Mutating a nanobody against an Amycolatopsis 4'-phosphopantetheinyl transferase domain

A tryptophan on a helix is the most distinctive residue of this site, with leucines and phenylalanines for neighbours and a group of acidic side chains nearby. The target is a 4'-phosphopantetheinyl transferase domain-containing protein from Amycolatopsis, and the binder is a 125-residue nanobody.

Target sequence: MTTLVGVDALRVAELDLLARRGWFLKFLFSQEEIDDLATAGSVCLACRFAAKEAVLKMLRTCLSGSVPPAQIVLRRSGAGATSVELRGAASERARALGIERVDVSISCERGLVIAVALGTA

Starting nanobody: QVQLVESGGGSVQAGGSLRLSCAASGYTLSRVTMGWFRQAPGKEREGVAALLTIFGRGYYADSVKGRFTVSLDNAKNTVYLQMNSLKPEDTALYYCAARIGRLQETLEPEEYNYWGQGTQVTVSA

Every structure and effect described here is computed from a model of the interface, not measured. Numbering is sequential along each chain and follows no antibody scheme.

At the start, the binder's CDR1 puts Arg31 against target Asp8, Glu14 and Glu53. CDR2 meets the hydrophobic surface that includes target Trp23 and Leu63, while CDR3 lies along the helix from Glu14 to Leu18 and reaches Arg21 and Trp23. Each mutant is made from, and compared with, the working design, meaning the best one so far.

E105G, in CDR3, seems to hurt predicted binding badly. Binder Glu105 forms a salt bridge with target Arg21, and it both hydrogen bonds to Trp23 and rests against it. Glycine has no side chain to do any of this, which plausibly explains why the mutant cannot be placed reliably on the target.

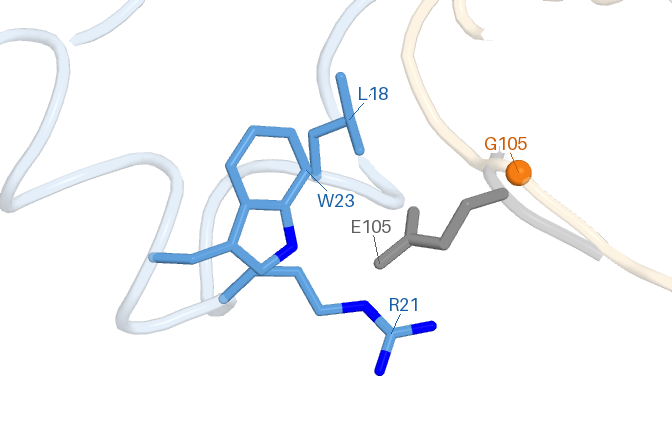
E105G overlaid on the earlier pose, with the old side chain in gray, the new residue in orange and target Leu18, Arg21 and Trp23 in blue. In every panel, a dashed line is a polar contact in that particular model; the text counts only contacts that most of the models share.

I54V in CDR2 together with E111D in CDR3 probably leaves the modelled binder holding the target more tightly. Valine touches target Leu63 as isoleucine does, and neither acid at binder position 111 keeps a steady contact. Both mutations trim a carbon while preserving the chemistry, but the contacts don't explain the gain, and neither can be credited alone. The working design takes on both.

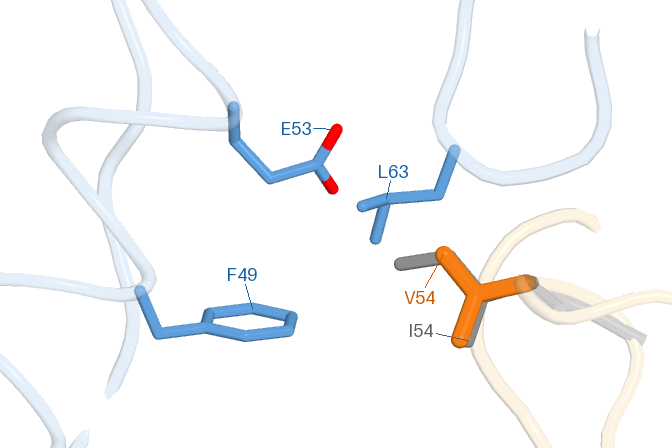
I54V beside target Phe49, Glu53 and Leu63.

The R57E and L103W mutations, in CDR2 and CDR3, together severely compromise predicted affinity. Binder Arg57 lies against target Trp23, whereas glutamate finds no lasting partner. Trp103 keeps leucine's backbone hydrogen bond to target Glu14 and its contact with Leu18, and adds packing on Glu14, Leu15 and Phe49. Binder Leu52 also reaches Leu18. Extra contact evidently need not mean a better fit: the cost could come from losing a cation beside the aromatic ring, from crowding at 103, or both.

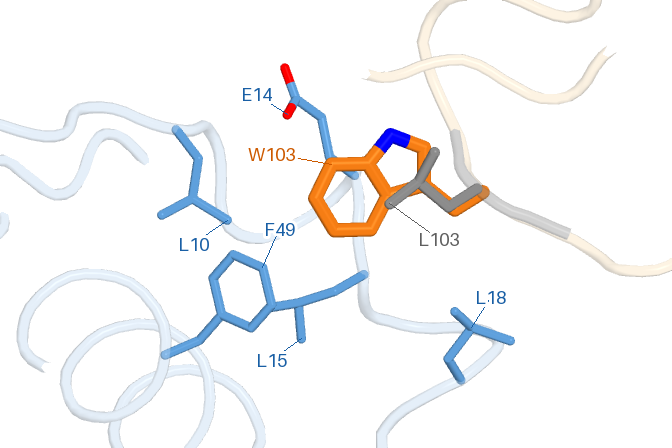
L103W among target Leu10, Glu14, Leu15, Leu18 and Phe49.

L52G, in CDR2, appears to do great harm to computed binding. Binder Leu52 sits against target Trp23, and with glycine there no dependable pose emerges. Removing the leucine likely uncovers part of the ring, and may also loosen the loop.

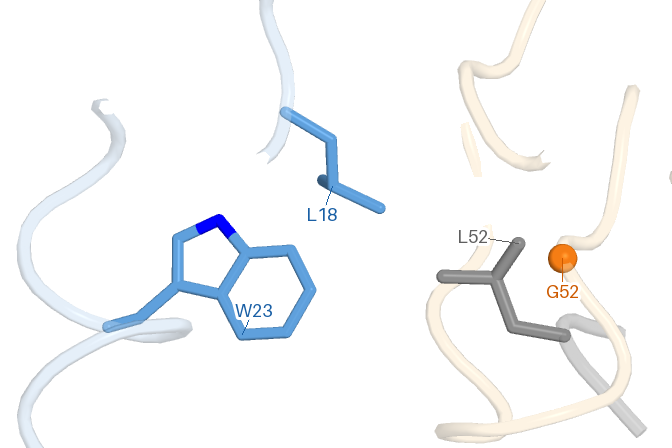
L52G next to target Leu18 and Trp23.

R31Y, in CDR1, is expected to leave the nanobody binding far less tightly. In the working design, Arg31 forms salt bridges with target Asp8 and Glu53 and hydrogen bonds to the backbone of Ala9, despite the like charge of Lys57 nearby. The tyrosine mutant has no convincing placement, presumably because a neutral ring cannot replace a positive charge among those acids.

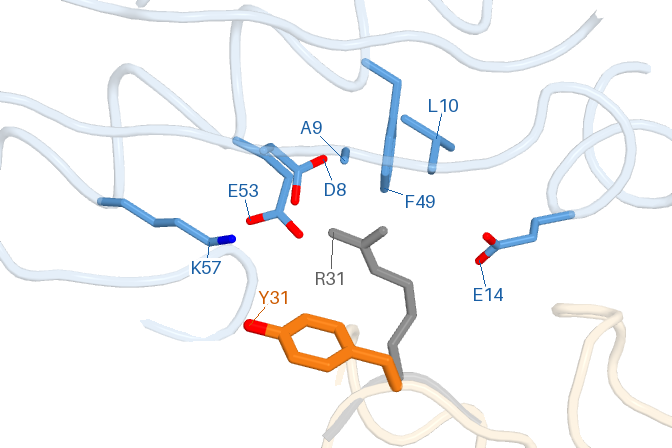
R31Y overlaid on the earlier pose, near target Asp8, Ala9, Glu14, Glu53 and Lys57.

The L103Y mutation compromises predicted affinity. Tyrosine retains the main-chain hydrogen bond to target Glu14 and the packing on Leu18, and also touches Leu15. Over in CDR1, however, binder Arg31 loses its hydrogen bond to the target's Ala9 backbone. One reading is that the larger ring shifts how the binder sits, so a local addition costs something elsewhere.

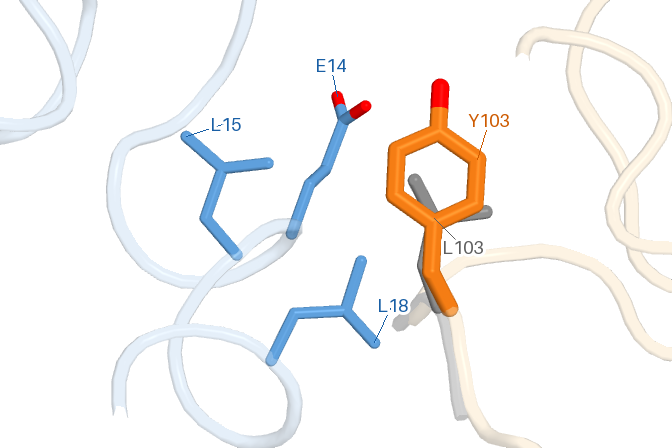
L103Y with target Glu14, Leu15 and Leu18.

F55K, in CDR2, looks very damaging to modelled binding. Binder Phe55 nestles among target Leu18, Trp23, Phe24, Phe27, Phe49 and Leu63, while the lysine mutant yields no trustworthy complex. Burying a charge in such greasy surroundings means stripping away its water with little compensation, which is the likely problem.

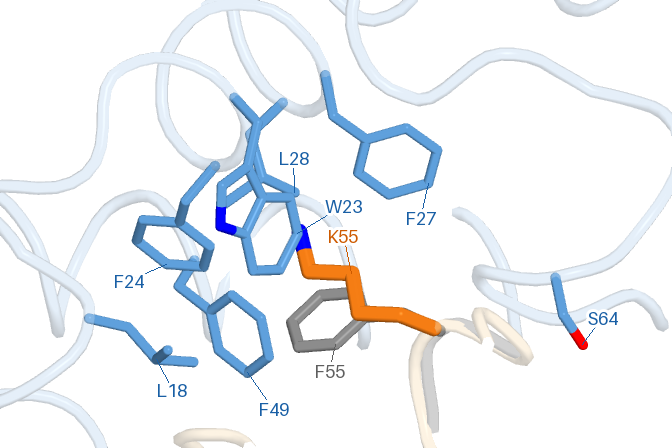
F55K overlaid on the earlier pose, among target Leu18, Trp23, Phe24, Phe27 and Phe49.

R57K in CDR2 with G101V in CDR3 probably leaves the binder much more weakly attached, going by the prediction. Beforehand, binder Arg57 leans on target Trp23 and Gly101 only grazes Glu14. Afterwards the binding geometry is uncertain. Lysine keeps the charge but lacks arginine's flat guanidinium group, and valine restricts a backbone that glycine leaves free, so either could be responsible.

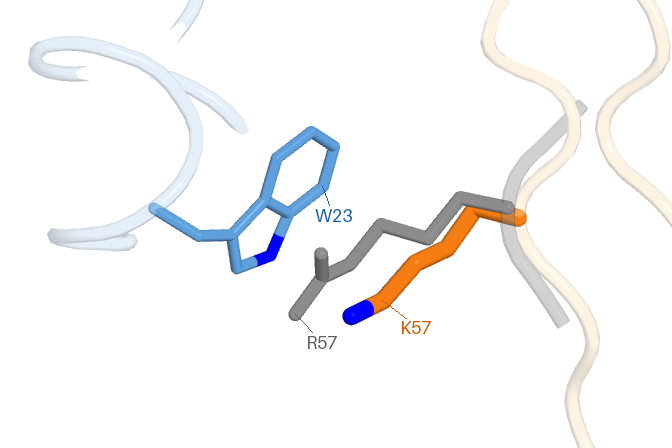
R57K beside target Trp23.

The F55W mutation lowers predicted affinity. Tryptophan still meets target Trp23 and Phe27 but gives up phenylalanine's contacts with Leu18, Phe24, Phe49 and Leu63. Elsewhere, binder Arg31 picks up target Phe49 and binder Leu52 picks up Leu18, while Arg57 comes off Trp23. Taken with the lysine result, this suggests a pocket that selects for size and shape as well as hydrophobicity.

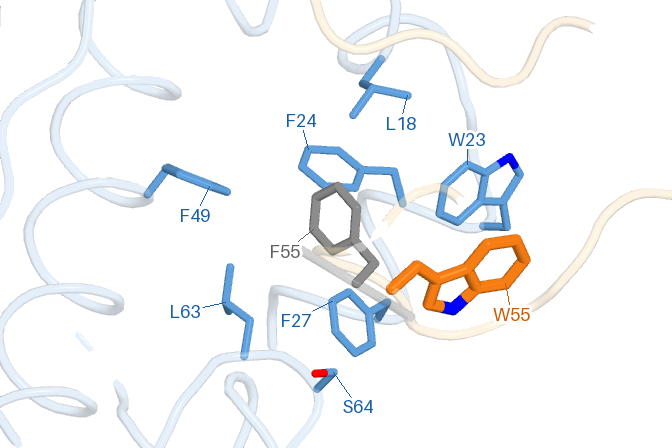
F55W with target Leu18, Trp23, Phe24, Phe27, Phe49 and Leu63.

E105R seems to hurt computed binding severely. The binder glutamate that pairs with target Arg21 and hydrogen bonds to Trp23 becomes a cation, and the mutant settles into no clear pose. Repulsion from Arg21 may contribute, though the glycine result suggests that losing the acidic side chain is enough.

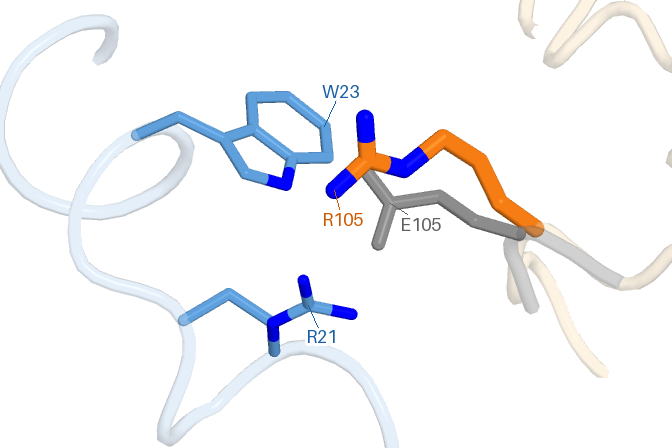
E105R overlaid on the earlier pose, beside target Arg21 and Trp23.

E105D probably leaves the modelled nanobody binding about as tightly. Aspartate keeps the salt bridge to target Arg21 and the hydrogen bond to Trp23, losing only the packing against that ring. Across the variants at binder position 105, the carboxylate therefore appears to matter more than side-chain length. With no clear gain, the working design keeps glutamate.

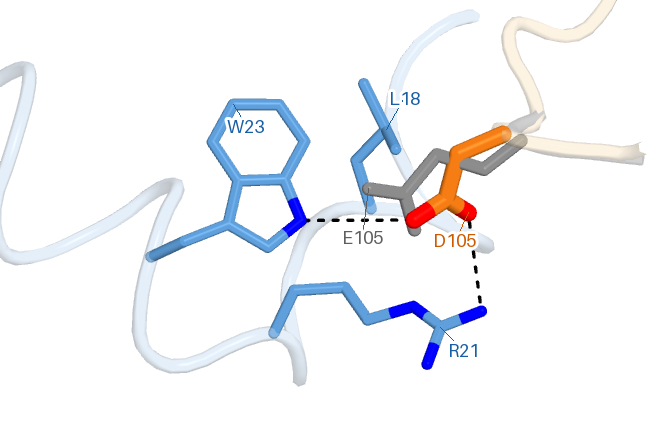
E105D near target Leu18, Arg21 and Trp23.

The G101R and Q104M mutations, both in CDR3, together compromise predicted affinity. Binder Gly101 brushes target Glu14, whereas arginine makes no persistent contact, and Met104 rests on target Leu17 just as glutamine does. These small differences don't explain the loss or show which mutation causes it.

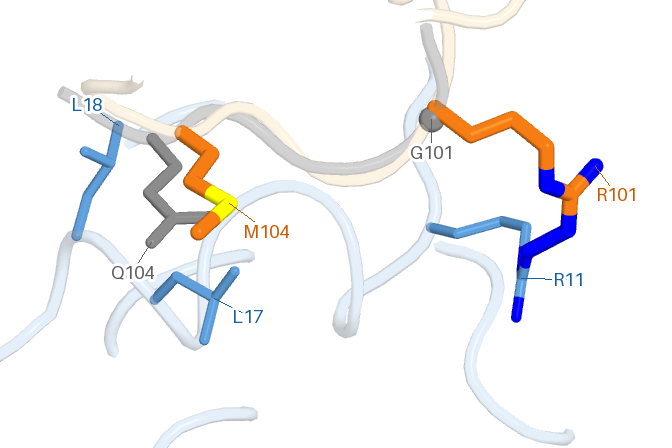
Q104M and G101R with target Arg11, Leu17 and Leu18.

R31G with L103G appears to weaken modelled binding drastically. The pair removes both the binder arginine that engages target Asp8, Glu53 and Ala9 and the leucine that covers Leu18, and no reliable arrangement remains. Glycine could in principle still make the backbone hydrogen bond to target Glu14, so lost side chains or added flexibility are the likelier causes, with each mutation's share unknown.

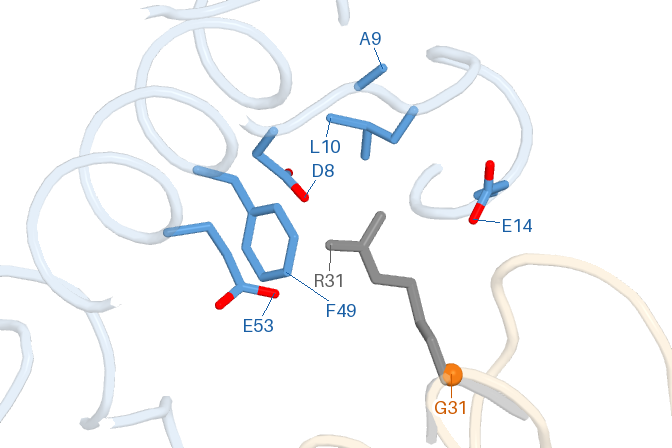
R31G overlaid on the earlier pose, near target Asp8, Ala9, Glu14, Phe49 and Glu53.

S30R, in CDR1, is predicted to leave the binder gripping the target more tightly. Binder Ser30 has no stable partner, but arginine forms salt bridges with target Asp8 and Glu53, and its neighbour Arg31 gains packing on Phe49. The acidic cluster seems able to use another positive charge, even one that lies close to target Lys57. This mutation joins the working design.

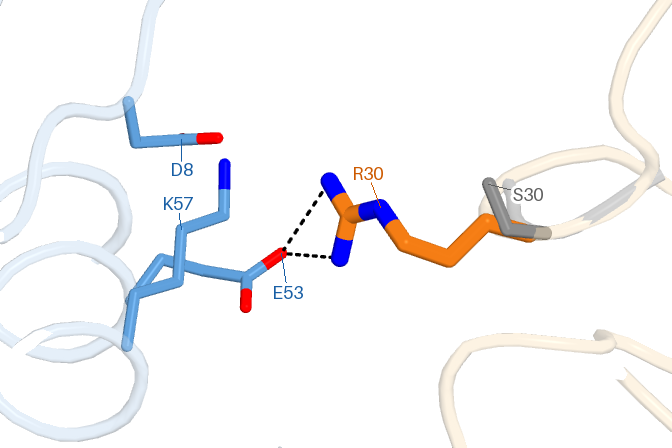
S30R with target Asp8, Glu53 and Lys57.

The R99Y mutation, in CDR3, spares predicted affinity, leaving it about the same. Binder Arg99 only skims target Leu17, and tyrosine makes no consistent contact, so there is probably little at stake here. The working design keeps arginine.

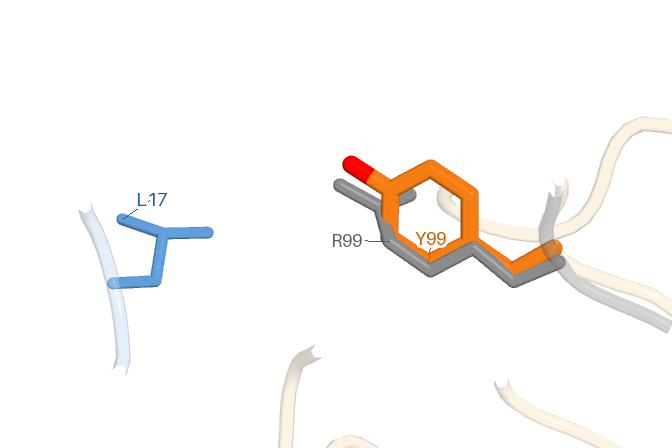
R99Y near target Leu17.

The best design overall carries S30R, I54V and E111D. It is predicted to bind far better than the starting nanobody, although confidence in its modelled interface is only moderate.

Final nanobody: QVQLVESGGGSVQAGGSLRLSCAASGYTLRRVTMGWFRQAPGKEREGVAALLTVFGRGYYADSVKGRFTVSLDNAKNTVYLQMNSLKPEDTALYYCAARIGRLQETLEPEDYNYWGQGTQVTVSA

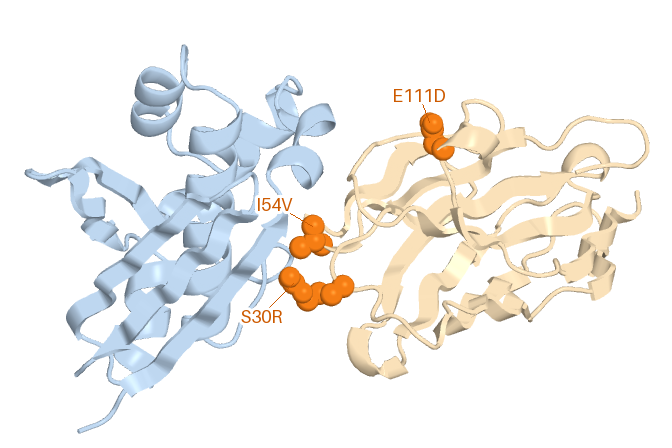
The whole final complex, with the target in pale blue, the binder in pale orange and the side chains changed by S30R, I54V and E111D as orange spheres.

For this target, the predictions favor positive charge in CDR1, with arginines at binder positions 30 and 31 facing target Asp8 and Glu53. In CDR2 they favor phenylalanine at 55 for the hydrophobic pocket and leucine at 52 against target Trp23. Valine at 54 and arginine at 57 are reasonable to keep, though the evidence for each comes only from paired mutations. In CDR3 they favor leucine at 103 on target Leu18, and an acid at 105, either glutamate or aspartate, for Arg21 and Trp23.

The same predictions argue against lysine or the bulkier tryptophan at 55, a large aromatic at 103, glycine in place of the contacting side chains, and loss of the charge at 31 or 105. They favor side chains that match the target's charges and fit its hydrophobic surface without disturbing neighbouring contacts.